Nanobody substitutions against a bacterial Ldh family oxidoreductase

The nanobody covers a largely helical face of its target, a bacterial oxidoreductase of the Ldh family, with adjoining strands and loops completing the site. This surface mixes acidic and basic side chains with a nonpolar, aromatic patch. All structures and outcomes here are computed rather than measured, so every effect on binding is a prediction.

Target sequence: MAPGRINLSVAEARELAESALRGVGFDDGEARIIADHVVDAALCGYEYSGLAKILNILESEHFKLPRRPIKVLRETDVSVAFDGGNNVGMLSLFYASEATIKKAAAHGIALVSVTDAWMSGRSAYYVEMIANAGLVAIHTAASSRLVAPLGGVRRCSARIQ

Starting nanobody sequence: QVQLVESGGGLVQPRGSLRLSCAASGFIFSINPMSWYRQAPGKEREMVSTIYTYLGDTNYSDSVKGRFTISRDNAKNTVYLHMNSLKPEDTAVYYCNANLRYGNPWGQGTQVTVSS

Co-folded model of the target and the binder:
């Protein structure tokens, strides 16, 4: 056993992540969305623990500024532009992915954008959401302050204890 | 393991109402879209309604808009379909479906029969 490491089940890691997020002001729904993302990224080999990603959230200059509600700025039959409201991108892009699925299901194609968001996490998470709905997805991201790391494709294989 | 269990079907008269329930377990309910589908004998399964996580956003097929309402109770891990103004063409087996990133599990269905 390596010093300074603790083994957690997936369920324990998720509950710890959700509790930490609630402790810093996210509501239950927000905490579940963000926690699912960070735990999933750990299972895919990005990290062993969701807490490290949560600490990055707390340390971000963006977290220190006020949040506004995530809002639709413009919408057409085949597009939505969201104001991310200085929310964590793992939250706003989750909602944007749902909007993409809804629009594409209704109209065959969708283009959805999010502005004023930071820390979008693992980009494949959103592509997987959309692909499992039977759609083909292209996800791109630009950040004025961060370049989202594109990790190599990794198999999502992890031991569940 | 993922389980979806539908209930609340039955025989009802035209213009009547029913509420279907789908109890879910084995996945994080509150962050996944939930859908109702239906299949009449000899027809393909068709989408009826979907509920998403963003602000409770919903989608309905044209054939049920204004008559059916989808809702969810995250505390009970349950999605509902409130069916009003029922018509004989609503007769079908109704299925609950979860659109998970790693699969699309289905329930076993509940029969709704609207007498003609």
């Amino acid at each position: 056993m390596a010093p300074g490491r603790i083994n957690l089940s997936v369920a324990e890691a998720r509950e710890l992540a959700e509790s930490a997020l609630r402790g810093v002001g996210f509501d239950d729904g927000e905490a579940r969305i963000i926690a699912d993302h960070v735990v999933d990224a750990a299972l895919c080999g990005y990290e062993y623990s969701g807490l490290a990603k949560i600490l990055n959230i707390l340390e971000s200059e963006h977290f220190k500024l006020p949040r506004r509600p995530i809002k639709v700025l413009r919408e057409t039959d085949v597009s939505v532009a969201f104001d991310g409201g200085n929310n964590v991108g793992m939250l706003s892009l989750f909602y944007a992915s749902e909007a993409t699925i809804k629009k594409a299901a209704a109209h065959g194609i969708a283009l959805v954008s999010v502005t004023d968001a930071w820390m979008s996490g693992r980009s494949a998470y959103y592509v997987e959401m959309i692909a499992n709905a039977g759609l083909v997805a292209i996800h791109t991201a630009a950040s004025s302050r961060l370049v989202a790391p594109l990790g190599g494709v990794r198999r999502c294989s992890a031991r569940i204890q | 393991q993922v389980q979806l269990v539908e209930s609340g079907g039955g025989l009802v008269q035209p213009r009547g109402s029913l509420r279907l329930s789908c109890a879910a377990s084995g996945f994080i309910f509150s962050i996944n879209p939930m859908s109702w589908y239906r299949q009449a004998p000899g027809k393909e399964r068709e989408m009826v309604s979907t509920i998403y996580t963003y602000l409770g956003d919903t989608n309905y097929s044209d054939s049920v808009k204004g008559r059916f309402t989808i809702s969810r109770d995250n505390a009970k891990n349950t999605v509902y379909l409130h069916m009003n103004s029922l018509k004989p063409e609503d007769t079908a087996v109704y299925y609950c479906n979860a659109n998970l990133r790693y699969g699309n599990p289905w329930g076993q269905g509940t029969q709704v029969t609207v007498s003609s």

Residues are numbered sequentially along each chain, without an antibody numbering scheme. Each substitution is made in the binder and judged against the template, the best design so far, which is initially the starting nanobody.

Trial 1. Y54->D in CDR2 sharply reduces predicted binding. The tyrosine lies against target F82 and Y95 and hydrogen-bonds to the backbone of target I70, while its own backbone bonds to target E98. The variant cannot be placed reliably, plausibly because a short, charged side chain suits neither the aromatic patch nor the acid beside it.

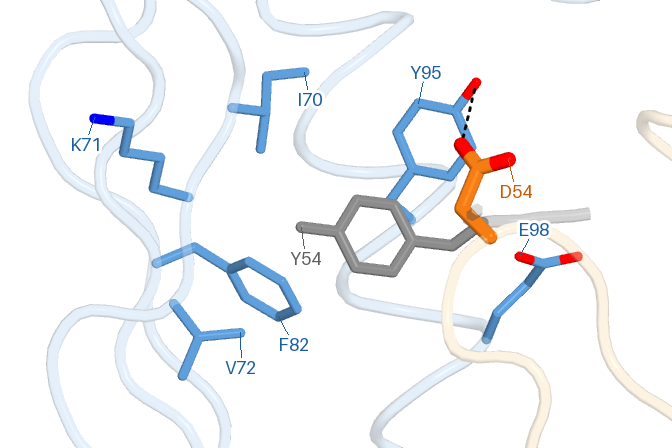
Y54->D near target I70, F82, Y95 and E98, with the old side chain gray, the new one orange and target residues blue. Throughout, dashed lines are the polar contacts of just the one model drawn; the text counts only contacts that most of the models share.

Trial 2. With N99->R in CDR3, predicted binding is essentially unchanged. Arginine keeps the asparagine's contact with target A133, but binder positions 99 and 104 both lose hydrogen bonds to target N132. Those bonds appear dispensable, and the template stays as it is.

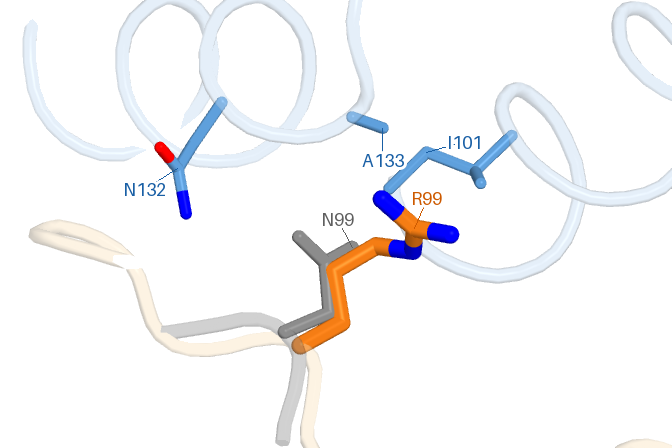
N99->R beside target I101, N132 and A133.

Trial 3. Y54->M causes a large fall in predicted affinity. No dependable binding mode emerges. Methionine is nonpolar, but it has neither a ring to set against target F82 and Y95 nor a hydroxyl for the I70 backbone, which suggests that hydrophobicity alone is not enough here.

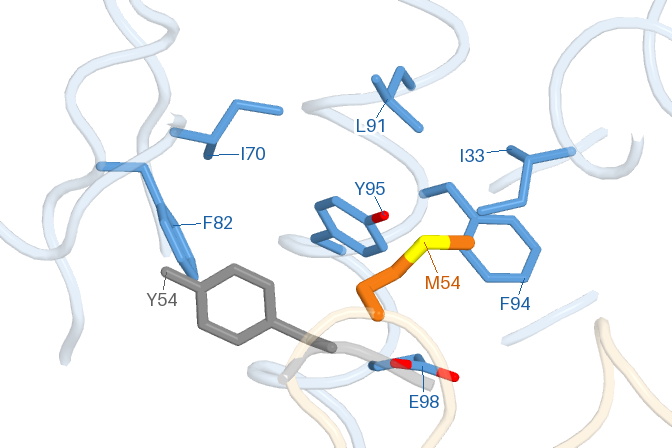
Y54->M overlaid on the earlier design's pose, near target I70, F82, F94 and Y95.

Trial 4. P33->A/T53->V is expected to reduce affinity greatly. In the template, P33 of CDR1 only grazes target E98, while T53 of CDR2 rests against target F94 and bonds to E98 through both side chain and backbone. The variant's placement is too uncertain to yield contacts, and this trial cannot separate the two substitutions.

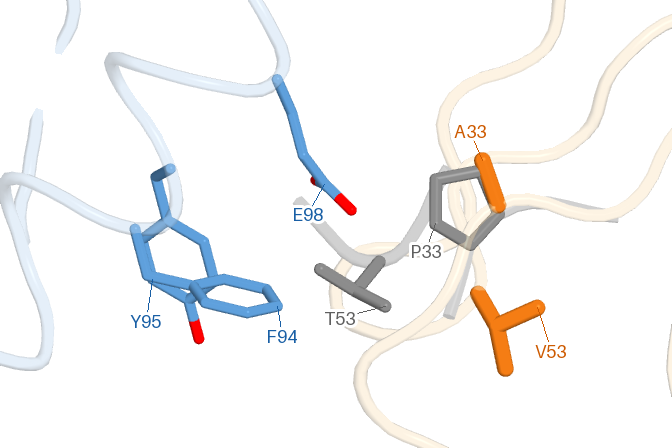
P33->A/T53->V overlaid on the earlier design's pose, with target F94, Y95 and E98.

Trial 5. For I28->E/Y102->R, predicted binding is improved. In CDR1, glutamate keeps the isoleucine's contact with target R14 and adds a salt bridge to it, though it sits near the like-charged target E18. In CDR3, a tyrosine that merely brushes target N132 becomes an arginine that forms salt bridges with target D40 and E128, despite the nearby target R122. Either new charge pairing could account for the gain, and both substitutions enter the template.

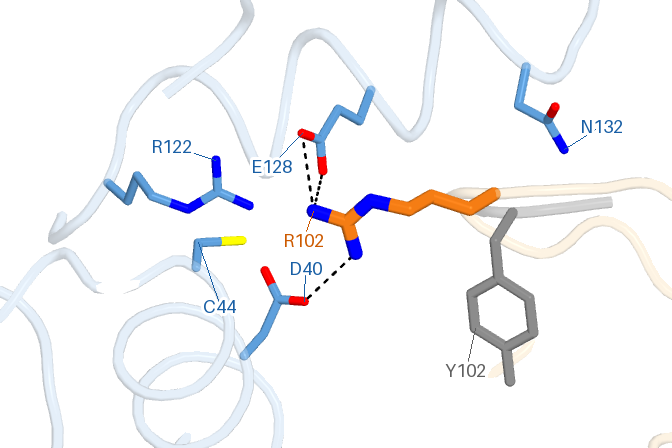
Y102->R among target D40, C44, R122, E128 and N132.

Trial 6. N59->Y in CDR2 leaves predicted affinity about level. The asparagine has no persistent partner, whereas tyrosine reaches target A105 and A106. Binder E28 also gains a salt bridge with target R32, but its packing against R14 is lost, as are hydrogen bonds from binder G103 and N104 to target N132. The gains and losses may cancel, and the substitution is not kept.

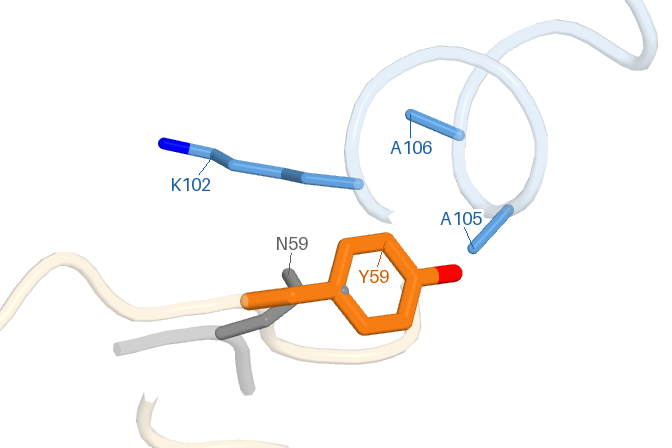
N59->Y next to target K102, A105 and A106.

Trial 7. Predicted affinity falls steeply with Y52->K in CDR2. The tyrosine lies along target E98 and K102, and without it the model finds no convincing arrangement for the complex. Lysine could in principle pair with E98, but it removes a broad ring and would bring positive charge close to K102.

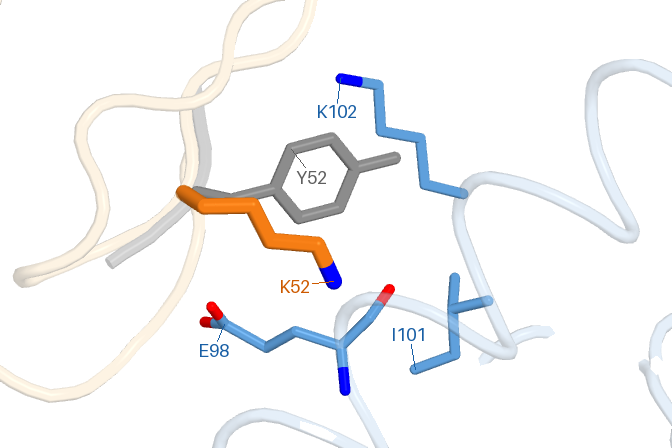
Y52->K overlaid on the earlier design's pose, near target E98, I101 and K102.

Trial 8. T53->V, this time alone, is expected to enhance affinity. Valine gives up the side-chain hydrogen bond to target E98 but keeps the backbone bond and the packing against E98 and F94. Hydrogen bonds from binder T58 to target K102 and from binder N104 to target N132 also disappear. A methyl probably suits the neighborhood of F94 better than a hydroxyl, and V53 joins the template. The result points to P33->A as the liability in trial 4, although the template there was different.

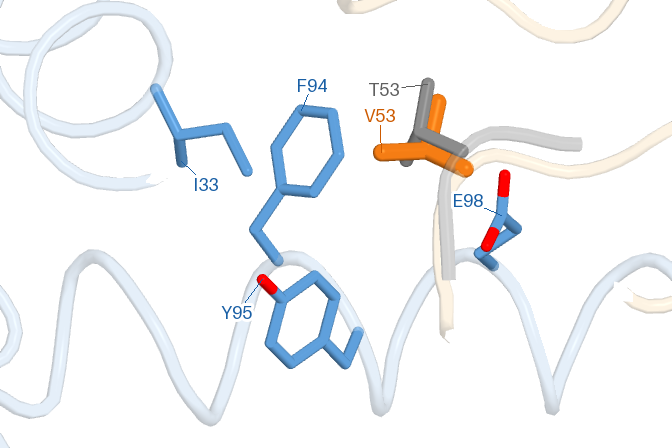
T53->V with target I33, F94, Y95 and E98.

Trial 9. Predicted affinity rises with I31->G in CDR1. The isoleucine's contacts with target R32, I33 and D36 give way to a hydrogen bond from the glycine backbone to R32. Binder E28 leaves target R14, losing that salt bridge, and settles against target D28 and R32, while binder N99 loses its bond to target N132. Removing the side chain may let the loop sit more closely against the helix. G31 is carried forward.

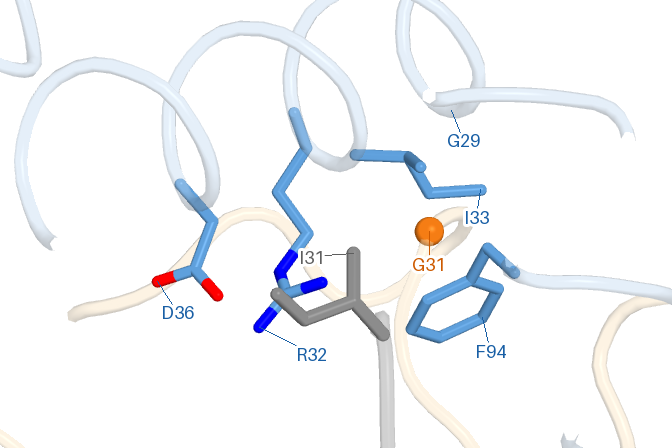
I31->G near target G29, R32, I33 and D36.

Trial 10. E28->I, which restores the starting residue, reduces predicted binding. Glutamate touches target D28 and R32 while lying close to the negative charges of E18 and D28. Isoleucine removes that repulsion and contacts E18, D28 and R32, so the contacts alone do not explain the loss. A purely nonpolar side chain may be a poor match for such charged surroundings.

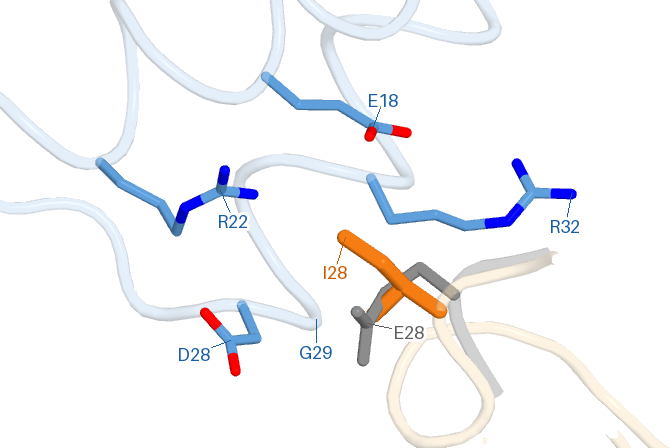
E28->I among target E18, R22, D28 and R32.

Trial 11. Under G31->V/R101->Y, predicted binding is greatly reduced. Valine regains side-chain contact with target R32, I33 and D36 but loses the backbone bond to R32, and binder E28 comes away from target D28 and R32. In CDR3, R101 forms salt bridges with target D40 and E128 and leans on Y125. Tyrosine still touches both acids and hydrogen-bonds to D40, but cannot offset their charge. Either substitution, or both, may be responsible.

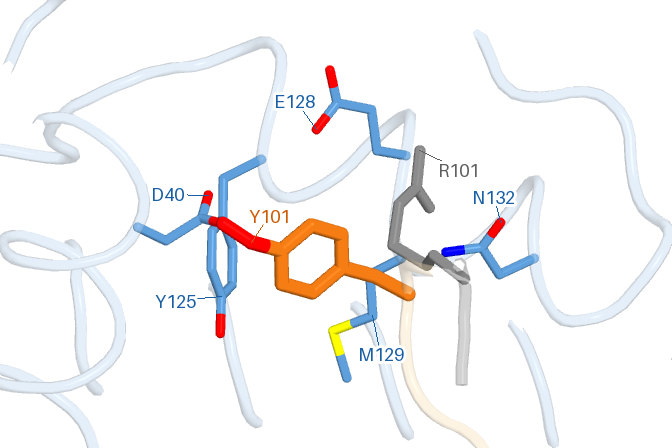
R101->Y with the old binder overlaid on the new pose, near target D40, Y125, E128 and N132.

Trial 12. Y54->T/L100->V lowers predicted affinity. Threonine contacts target F94 and Y95 and hydrogen-bonds to E98, but no longer reaches I70 or F82. The binder shifts, and its L55 moves against F82 and Y95, perhaps partly replacing the ring. In CDR3, valine gains a backbone bond to target N132, where leucine only skims target R32. The loss fits the earlier results at position 54, though L100->V may contribute.

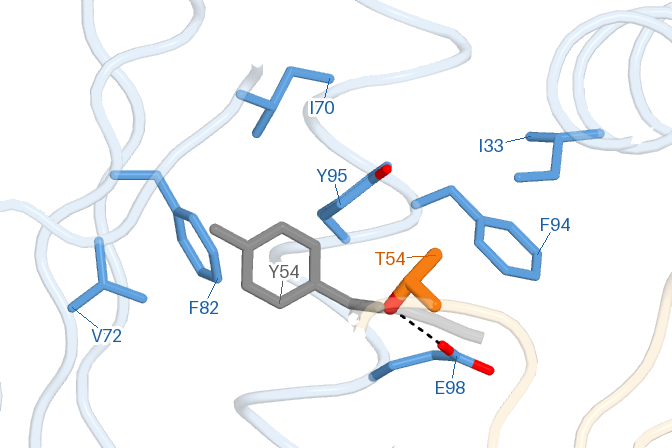
Y54->T near target I70, F82, F94, Y95 and E98.

Trial 13. E28->I/R102->Y is expected to reduce affinity. Isoleucine again lies against target E18, D28 and R32. Tyrosine at 102 keeps the arginine's contact with target L43 but replaces the D40 salt bridge with a hydrogen bond, and binder S30 loses its bond to the backbone of target G29. Since E28->I is already unfavorable alone, the effect of R102->Y remains unresolved.

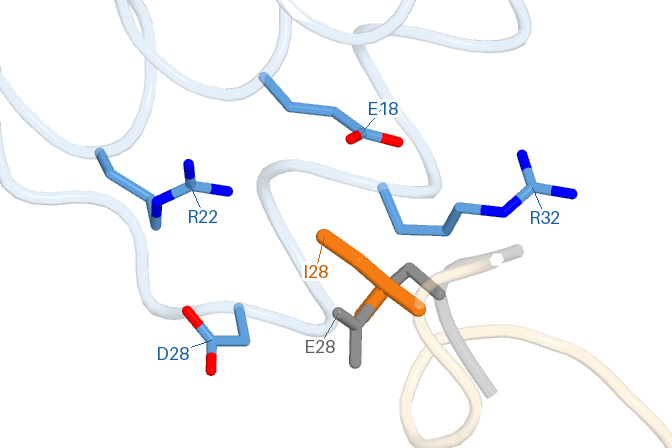
E28->I beside target E18, D28 and R32.

Trial 14. A large drop in predicted affinity follows S30->Y/R101->F. In CDR1, tyrosine trades the serine's hydrogen bond to the target G29 backbone for packing against D28 and G29 and a backbone bond to R32. Phenylalanine at 101 loses the salt bridges to target D40 and E128 and the contact with Y125, leaving just a faint touch on D36. The lost charge pairing is a likely cause, but it is not tested separately.

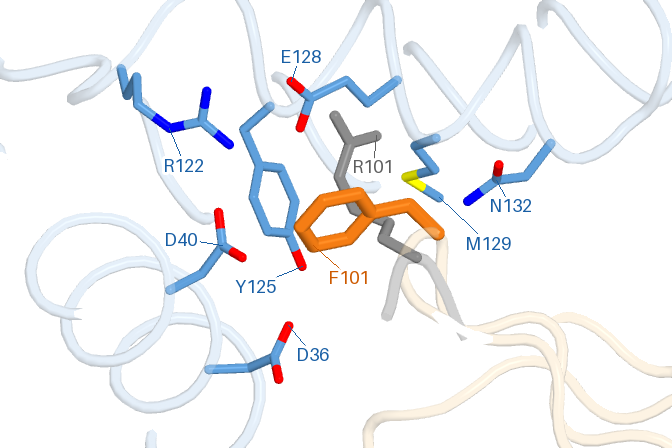
R101->F with the old binder overlaid on the new pose, near target D36, D40, Y125 and E128.

Trial 15. With S30->L/R101->V, predicted binding is reduced. Leucine rests against target D28 and G29 without the serine's hydrogen bond. Valine contacts target Y125 and M129 but cannot pair with D40 or E128. Its retained packing may explain why the loss is smaller than in trial 14, although the residue at 30 differs too.

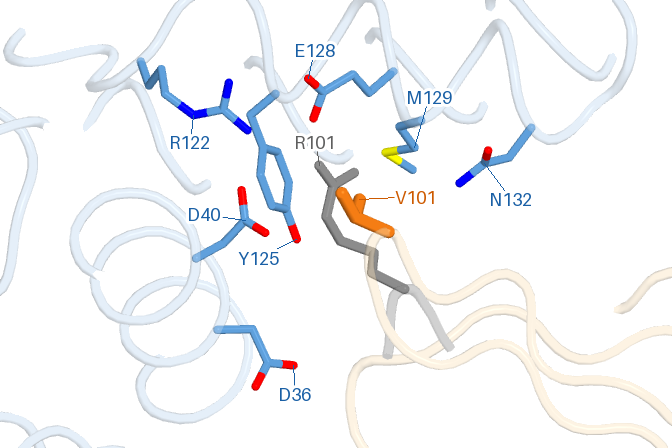
R101->V near target D40, Y125, E128 and M129.

Trial 16. P33->T is expected to reduce affinity severely. Proline in this template sits against target F94, whereas threonine hydrogen-bonds to target E98 instead. Binder L100 and N104 gain bonds to target N132, and binder E28 loses contact with target D28. Proline probably supplies both a nonpolar contact and a constraint on the shape of CDR1, a reading that also fits trial 4.

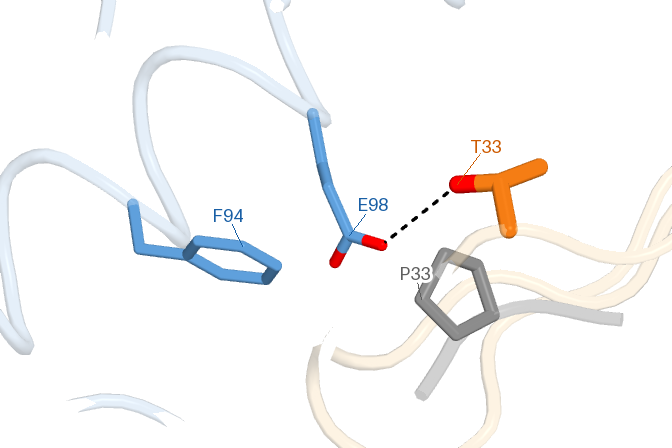
P33->T beside target F94 and E98.

Trial 17. E28->T improves predicted binding. Threonine keeps the contacts with target D28 and R32, removes the negative charge near D28 and E18, and hydrogen-bonds to E18. Isoleucine also removes the charge yet fares worse, so the advantage probably comes from being neutral while still polar. T28 enters the template.

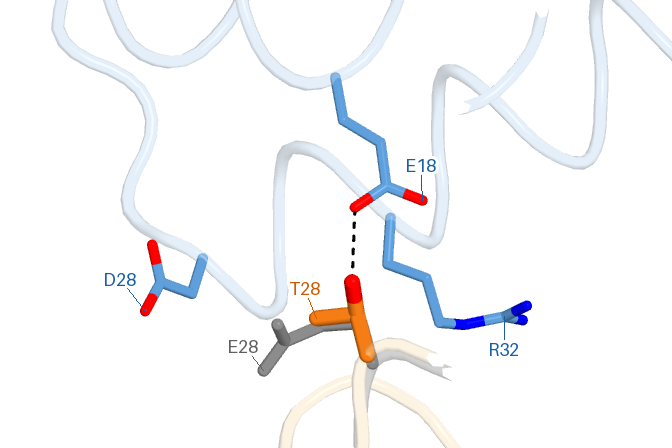
E28->T with target E18, D28 and R32.

Trial 18. Predicted affinity falls with Y52->V. Valine still touches target E98 but no longer reaches K102. Together with the lysine result, this suggests that the position needs a broad, uncharged side chain spanning both target residues. The template keeps Y52.

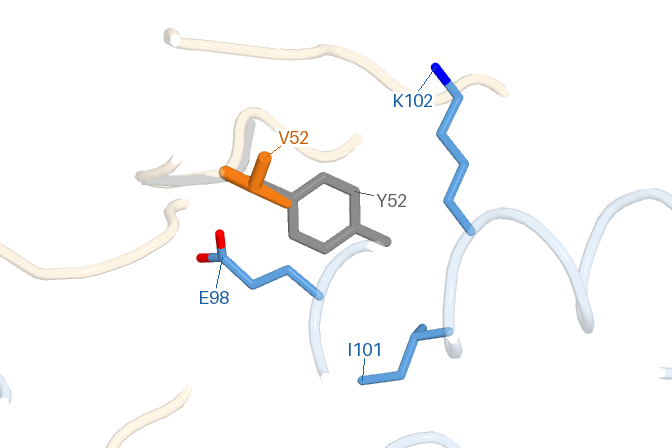
Y52->V near target E98, I101 and K102.

The best design overall is the template from trial 17, which differs from the start by I28->T/I31->G/T53->V/Y102->R. Its predicted binding is greatly improved over the starting nanobody, and its interface is modeled with confidence.

Final nanobody sequence: QVQLVESGGGLVQPRGSLRLSCAASGFTFSGNPMSWYRQAPGKEREMVSTIYVYLGDTNYSDSVKGRFTISRDNAKNTVYLHMNSLKPEDTAVYYCNANLRRGNPWGQGTQVTVSS

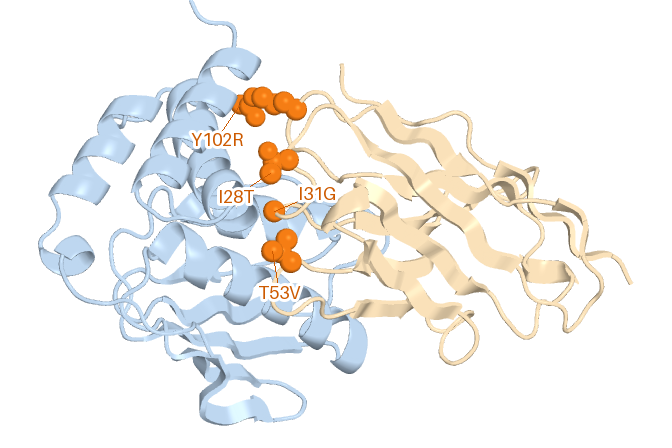
The whole final complex, with the target pale blue, the binder pale orange and the side chains that differ from the start as orange spheres.

Around the target's aromatic patch, the predictions favor tyrosine at binder position 54, covering F82 and Y95 and bonding to the I70 backbone, with valine at 53 and proline at 33 against F94. Beside them, they favor tyrosine at 52 across target E98 and K102. The backbones of binder 53 and 54 bond to E98, and binder D57 and T58 engage K102 throughout the starting and final models, though neither is substituted in any trial.

In CDR1, the predictions favor a neutral, polar threonine at 28 that can bond to target E18, and glycine at 31, whose backbone meets target R32. In CDR3, they favor positive charge facing target D40 and E128, supplied by arginines at 101 and 102. That preference is less certain, because each arginine is only ever changed alongside another residue.

The changes to avoid, on these predictions, are replacing the ring at 52 or 54, removing the proline at 33, placing isoleucine at 28 once 31 is glycine, restoring bulk at 31, and probably neutralizing 101. Extra contact with target A105 and A106 brings no evident gain, and hydrogen bonds to target N132 appear expendable.